Nanobody mutations against a bacterial plasmid stabilization protein

The target was a bacterial plasmid stabilization protein: MKIVWTDEALADIEWIVEQVAEYASPESAYRYLEEFEKIVELASHFPKMGKLGQVKGTRELYPIKGKYRIVYHQPSENILEVITVVMARKLYP

The starting binder was this nanobody, numbered sequentially along its chain: QVQLQESGGGLVQPGGSLRLSCAASGFAGGSSHDYWVRQAPEKGLEWVSTIQGSTGLIYYADSVKGRFTVSRDNAKNTLYLQMNSLKPEDAAQYYCAKFGYDSSYTYGLYRGQGTQVTVSS

Here is the predicted structure of the unmutated complex.
């Protein structure tokens, strides 16, 4: 299944990688990115593995021991689209 | 199809220098994050350096700071790692990795096949 990231989701990843590199370590930023990519890739094979999301038609993944929330949906049978990535304790939408 | 090809590895004495190259092809335009990582036998991947795509900031692992320099040539789509003052603990398979879009618009973390660096007396 093809994985597409919205402009918002890419900006979210960029911000998270910058924050983790600055406030934890650059090594942690790389490992977080690996974990984000891995769980989204897994969801591209099992698109219903995420919990039903707060926004209708979306699902949610909770990588990094639940610190982050990845919101995604399927606009078609062959596309998984990542809508946003936020810290799990933050309000969403 | 995304390809990353590392080269420039080899055998070097302690204190010696090597320059690794990573030729990239098949990526769509836009920012990407570029990494060097390494793996010694029977160990996990160890992060070595980052060029952060959005900011251009460069980071190094503490174990290589002051000895290694990462750079890239965007015109040639090539990432470099200059390694000076090599130590036995630097011996590993070195991989470049790139986080970005491929030509099929799949966003992900891509890694090459690696190049071997051996440091021996």
């Amino acid at each position: 299944m093809k994985i597409v990231w919205t402009d918002e989701a890419l900006a979210d990843i960029e911000w998270i990688v910058e924050q983790v590199a600055e406030y934890a370590s650059p090594e942690s930023a790389y490992r977080y990115l690996e974990e984000f990519e891995k769980i989204v890739e897994l969801a591209s094979h099992f698109p219903k593995m995420g919990k039903l999301g707060q926004v209708k038609g979306t699902r949610e993944l909770y990588p990094i021991k639940g610190k982050y929330r990845i919101v995604y949906h399927q606009p078609s049978e062959n596309i998984l689209e990542v809508i946003t990535v936020v810290m799990a304790r933050k309000l969403y939408p | 199809q995304v390809q990353l090809q590392e080269s420039g590895g080899g055998l070097v004495q302690p204190g010696g220098s090597l320059r690794l190259s990573c030729a990239a092809s098949g990526f769509a335009g836009g920012s990407s994050h570029d990494y060097w990582v390494r793996q010694a036998p029977e160990k996990g991947l160890e992060w070595v350096s980052t060029i952060q795509g959005s900011t251009g900031l460069i980071y190094y692992a503490d174990s290589v700071k002051g000895r290694f320099t990462v750079s890239r040539d965007n015109a040639k789509n090539t990432l470099y790692l200059q390694m000076n003052s090599l130590k036995p603990e630097d011996a590993a398979q070195y991989y470049c990795a790139k986080f970005g879009y491929d030509s099929s618009y799949t966003y992900g973390l891509y890694r090459g096949q690696g190049t071997q660096v051996t440091v021996s007396s």

All structures and binding outcomes described here were computed predictions, not measurements.

The first mutant carried Q52R, S54R and L109A, and was predicted to bind far less readily than the starting design, the initial reference. In the binder's CDR2 loop, Q52 had rested against target E18 and S54 had hydrogen-bonded to it, while L109 in CDR3 had lain against target Y30 and E34. The mutant could not be placed reliably on the target, so the responsible mutation remained unknown.

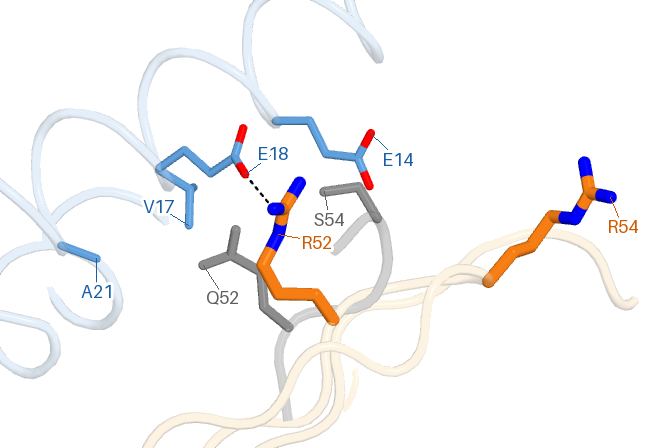
Q52R and S54R near target E14, V17, E18 and A21, with old side chains gray, new ones orange and target residues blue. These views use one predicted model apiece and draw its polar contacts as dashes; the text goes by what most predictions agree on, which may be fewer bonds.

H33K, F99V and S104W together were expected to weaken binding greatly. H33 in CDR1 had hydrogen-bonded to target E14, while in CDR3, F99 had covered target I13 and L33 and S104 had grazed target K2. No dependable complex emerged. Valine may have been too short for that hydrophobic patch, but its effect was not isolated.

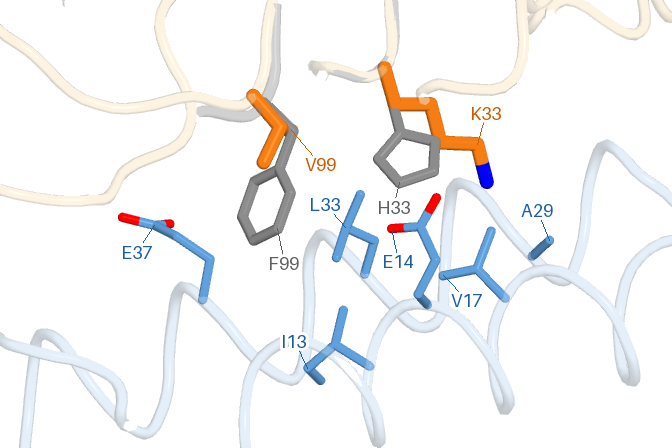
H33K and F99V, laid onto the reference pose, near target I13, E14, V17 and L33.

For Q52R alone, the predicted outcome against the reference was a loss. Arginine might seem a natural partner for target E18, which the glutamine had touched, yet the binder's placement became uncertain. Complementary charge was apparently insufficient in this sequence.

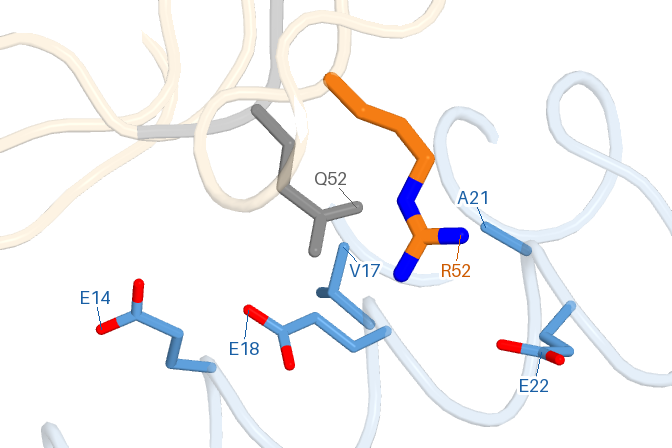
Q52R near target E14, V17, E18, A21 and E22.

With Q52R, S54K and T106F in the sequence, computed affinity was lower. Two binder residues that had met target E18 became positively charged, and T106 in CDR3, which had brushed target K2 and I3, became bulky. Without a trustworthy structure, their contributions stayed unclear.

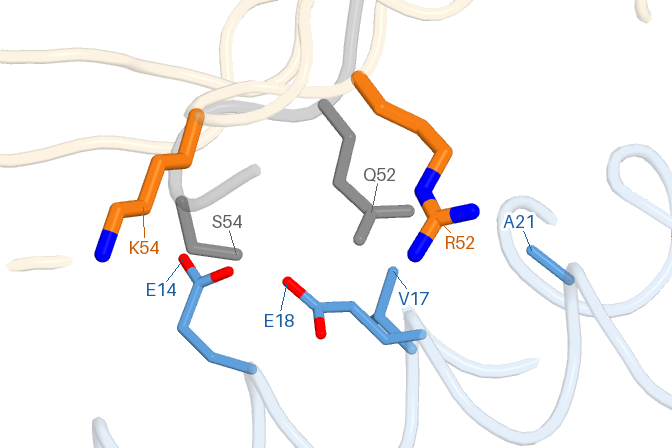
Q52R and S54K near target E14, V17, E18 and A21.

Carrying Y35W, S54Y and Y101I, the binder was predicted to bind less readily. Its Y35 in CDR1 had sat against target Y30 and L33, and its S54 had bonded to target E18. Its Y101 in CDR3 had touched target L10 and hydrogen-bonded to the backbone of target W5. Crowding or lost hydrogen bonds were plausible causes, but no reliable arrangement was available to check.

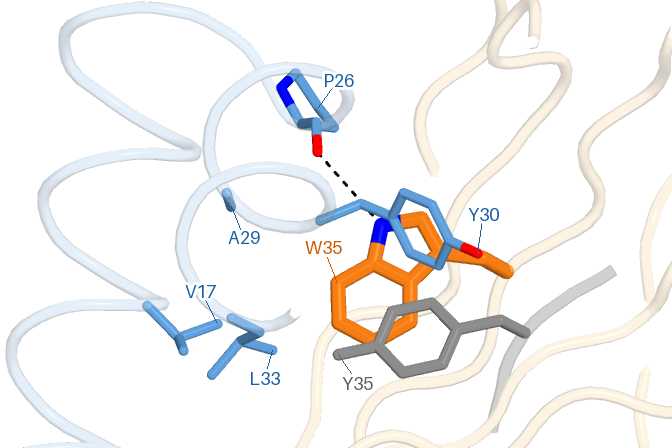
Y35W near target V17, P26, A29, Y30 and L33.

S32I, H33Y and Y105G were expected to strengthen binding, and this mutant became the reference. Where binder H33 had engaged target E14, Y33 lay against target V17 and L33 and hydrogen-bonded to E18. Tyrosine seemed suited to this mixed surface, offering a ring to the hydrophobic residues and a hydroxyl to the acid. Binder I32 made no lasting contact, and G105 in CDR3 only skimmed the target.

Elsewhere, binder Y59 gained a hydrogen bond to target E18, and binder Y107 paired backbone to backbone with target I3, although contacts from binder Y101 to target L10 and binder L109 to target Y30 disappeared. No single mutation could take the credit.

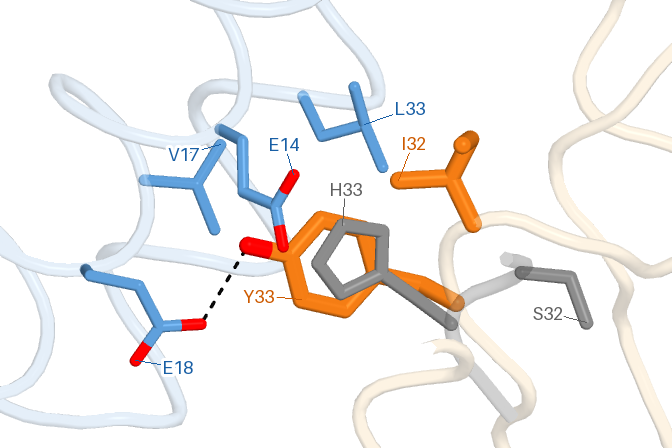
H33Y and S32I near target E14, V17, E18 and L33.

For Q52R on this new reference, the predicted outcome was a gain, and it was kept. The glutamine had hydrogen-bonded to target E14 and touched E18, whereas arginine lay along both and formed a salt bridge with each. Binder Y33 traded contact with target L33 for more contact with these glutamates, and framework L45 lost its backbone hydrogen bond to target R31. The same mutation had hurt earlier, suggesting that the three intervening changes let the arginine use its charge. A mutation's value depended on the sequence around it.

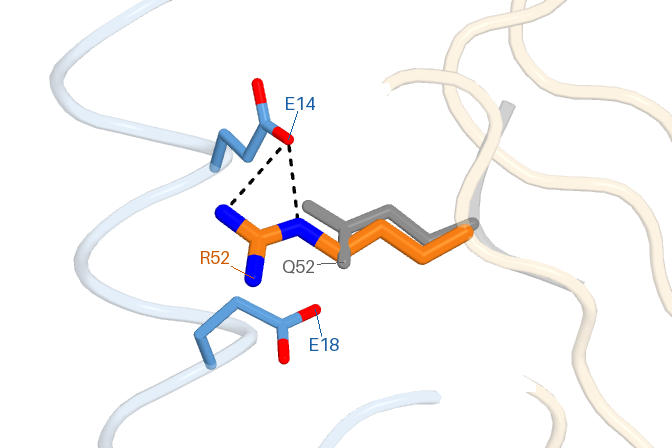
Q52R beside target E14 and E18.

Once L57K was added in CDR2, computed affinity was higher, and the reference advanced again. Neither leucine nor lysine contacted the target steadily. Binder L45 recovered its bond to target R31, while binder Y33 lost one to the backbone of target E14. These contacts did not explain the gain, though longer-range attraction to the acidic helix may have contributed.

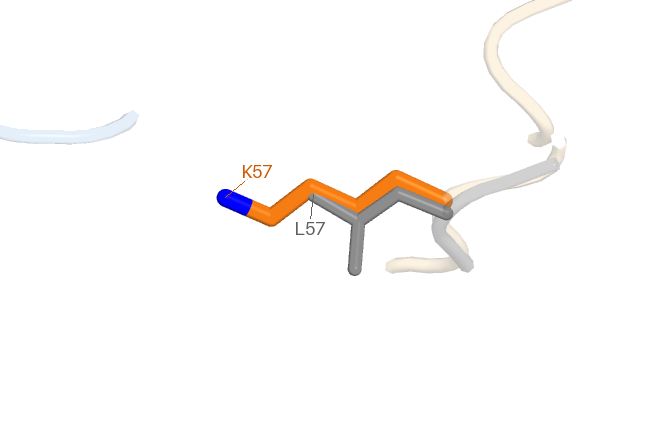
L57K, with no target residue close enough to be drawn.

With Y35L, R52L and Y59F, the binder was predicted to bind far less readily. Its L35 still reached target Y30 but no longer L33. Its L52 touched target E18 but could form neither salt bridge, and its F59 stayed against target A21 and P26 but lacked the hydroxyl that had bonded to E18. Binder Y33 also lost its bond to that glutamate. Stripping polar partners from the target's acids probably accounted for part of the loss.

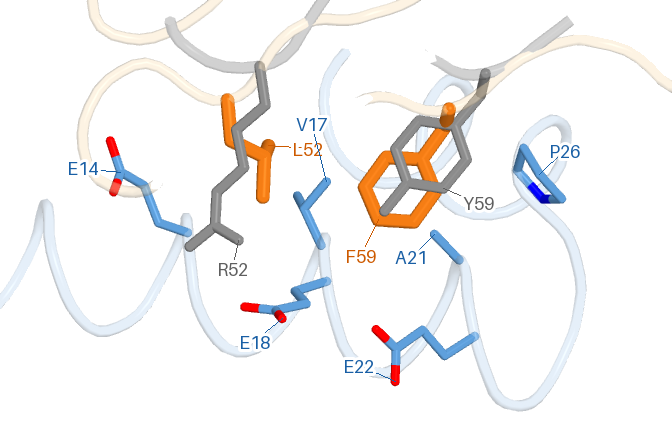
Y59F and R52L near target E14, E18, A21, E22 and P26.

T106F alone was expected to weaken binding greatly. Threonine had rested on target I3, and phenylalanine reached both I3 and V4, but the backbone hydrogen bond between binder Y107 and target I3 vanished. The ring probably disturbed the alignment of CDR3 along the target strand, a cost that extra side-chain contact did not repay.

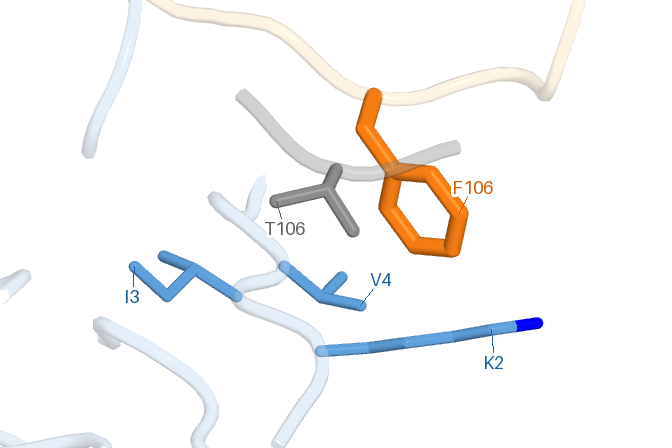
T106F beside target K2, I3 and V4.

For G30I, I32L and T106N, the predicted result was a gain, and all three entered the reference. Binder N106 hydrogen-bonded to the backbone of target I3, where threonine had simply rested against that residue, suggesting that a small amide suited the strand's exposed edge. In CDR1, L32 settled against target E14, which isoleucine had only grazed, while I30 made no lasting contact. The binder also gained contacts from Y33 to target L33 and from F99 to target E37, plus a hydrogen bond from Y101 to the backbone of target W5. The gain belonged to the three mutations as a group.

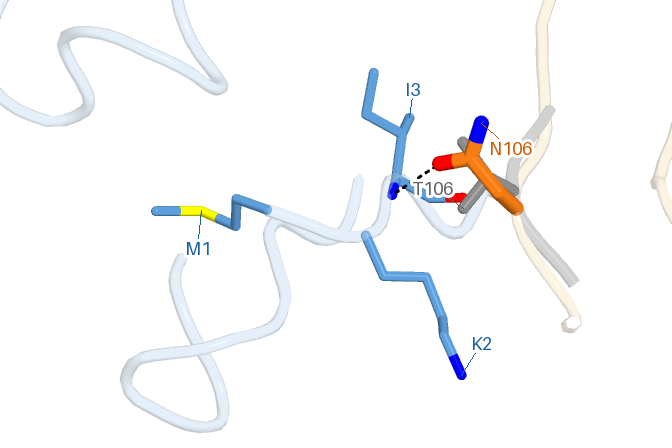
T106N beside target M1, K2 and I3.

With Y33G in place, computed affinity was much lower. The tyrosine had covered target V17 and L33 and bonded to E18, and glycine kept none of this. Binder L109 also shifted from target L33 to Y30. This single mutation pointed to the tyrosine as an anchor, although glycine may also have loosened the loop.

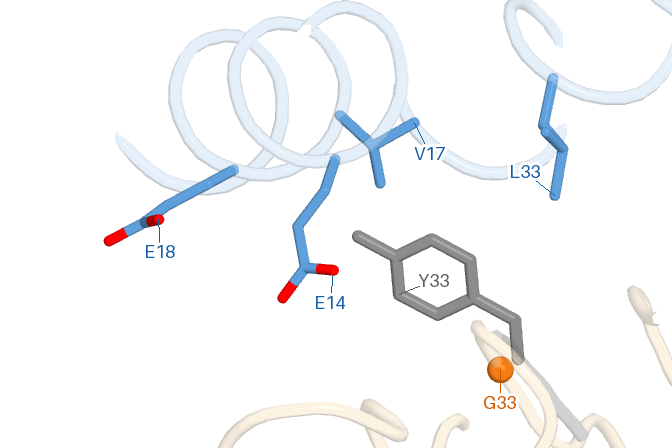
Y33G near target E14, V17, E18 and L33.

The mutant bearing L32W, Y33D and F99Y was predicted to bind far less readily. Binder W32 lost the leucine's contact with target E14, and binder D33 put a negative charge near that same glutamate. Binder Y99 touched target I13 and L33 instead of L33 and E37, while binder R52 and Y59 lost some of their contacts with the acidic pair. Charge repulsion was a likely contributor, though it was not tested separately.

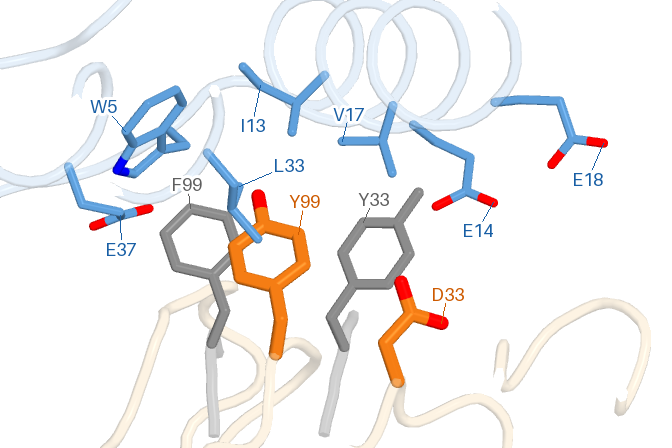
F99Y and Y33D near target I13, E14, V17, E18, L33 and E37.

Y33N was expected to weaken binding sharply. Asparagine only brushed target V17 and L33 and made no bond to E18, and binder L32 lost contact with target E14. A new salt bridge from binder K57 to target E22 did not compensate. Polarity without the tyrosine's reach and ring was apparently inadequate here.

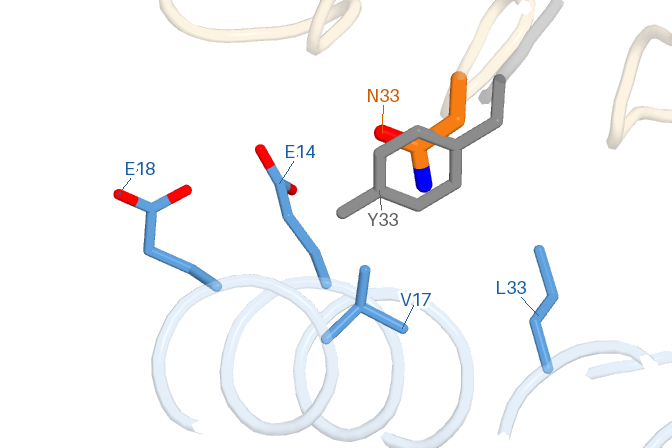
Y33N near target E14, V17, E18 and L33.

For S104Q, the predicted outcome was a wash, and the reference kept serine. Both residues made a backbone hydrogen bond to target K2, which probably explained why exchanging these side chains mattered so little.

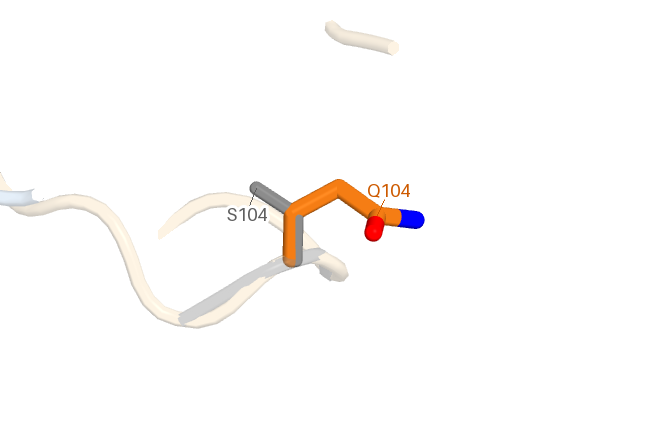
S104Q, with no target residue near enough to be shown.

Once S54L, S104T and N106V were introduced, computed affinity was much lower. Binder T104 preserved the backbone bond to target K2. However, binder L54 lost the serine's hydrogen bond to target E14, and binder V106 leaned on target K2 instead of bonding to the backbone of I3. Binder L32, Y33 and F99 each lost a contact too. Replacing two hydrogen-bonding side chains with hydrocarbons was a plausible cause.

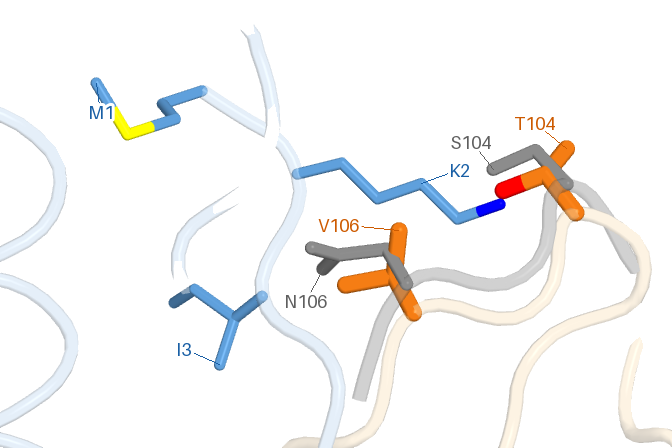
N106V and S104T beside target M1, K2 and I3.

With S104R, G108V and L109I, the binder was predicted to bind far less readily. Its S104 had bonded to target K2, its G108 had grazed target E37, and its L109 had lain across target L33, E34 and E37. The mutant had no reliable placement. Two adjacent beta-branched residues might have strained CDR3, but that remained conjecture.

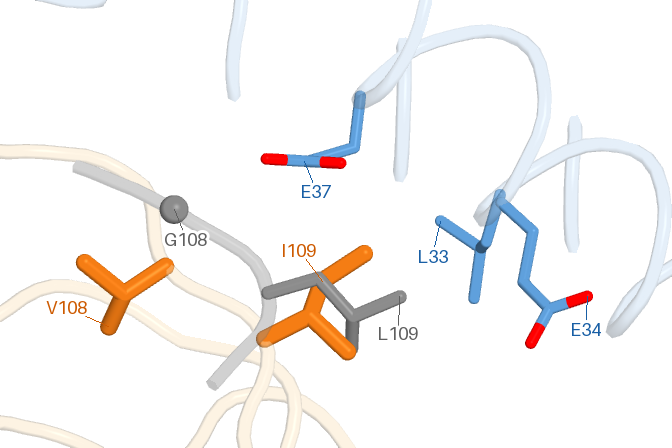
L109I and G108V near target L33, E34 and E37.

The best design overall carried G30I, S32L, H33Y, Q52R, L57K, Y105G and T106N. It had a confidently modelled interface and was predicted to bind far better than the start.

Its sequence was: QVQLQESGGGLVQPGGSLRLSCAASGFAGISLYDYWVRQAPEKGLEWVSTIRGSTGKIYYADSVKGRFTVSRDNAKNTLYLQMNSLKPEDAAQYYCAKFGYDSSGNYGLYRGQGTQVTVSS

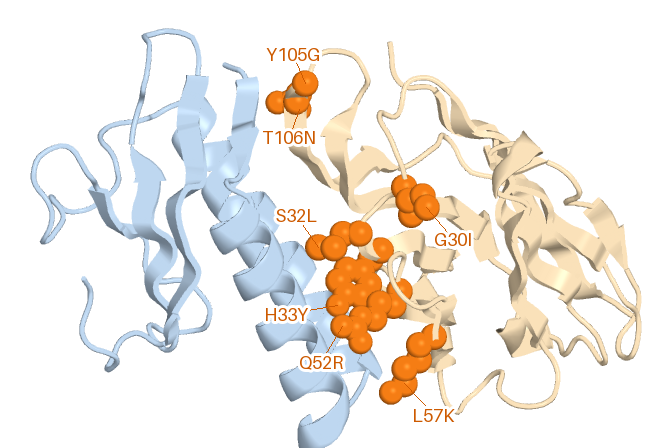
The whole final complex, with the target pale blue, the binder pale orange and side chains that differ from the start as orange spheres.

The predictions favored a binder that gave target E14 and E18 polar partners while covering the hydrophobic surface beside them. Tyrosine at binder position 33 did both, and arginine at 52 bridged the two acids, though it helped only after positions 32, 33 and 105 had changed. Binder S54 and Y59 supplied further hydrogen bonds, and lysine at 57 helped without steady contact. Aromatic or aliphatic side chains at binder positions 35, 37, 47, 99 and 109 covered the region around target Y30 and L33, although none was tested alone.

Along the target's first strand, the predictions favored hydrogen bonds to the backbone, from binder Y101, N106 and Y107, while position 104 accepted serine or glutamine. They disfavored small or acidic residues at binder position 33, a bulky ring at 106, and combinations that replaced the polar groups at 52, 54, 59 or 106 with purely hydrophobic ones.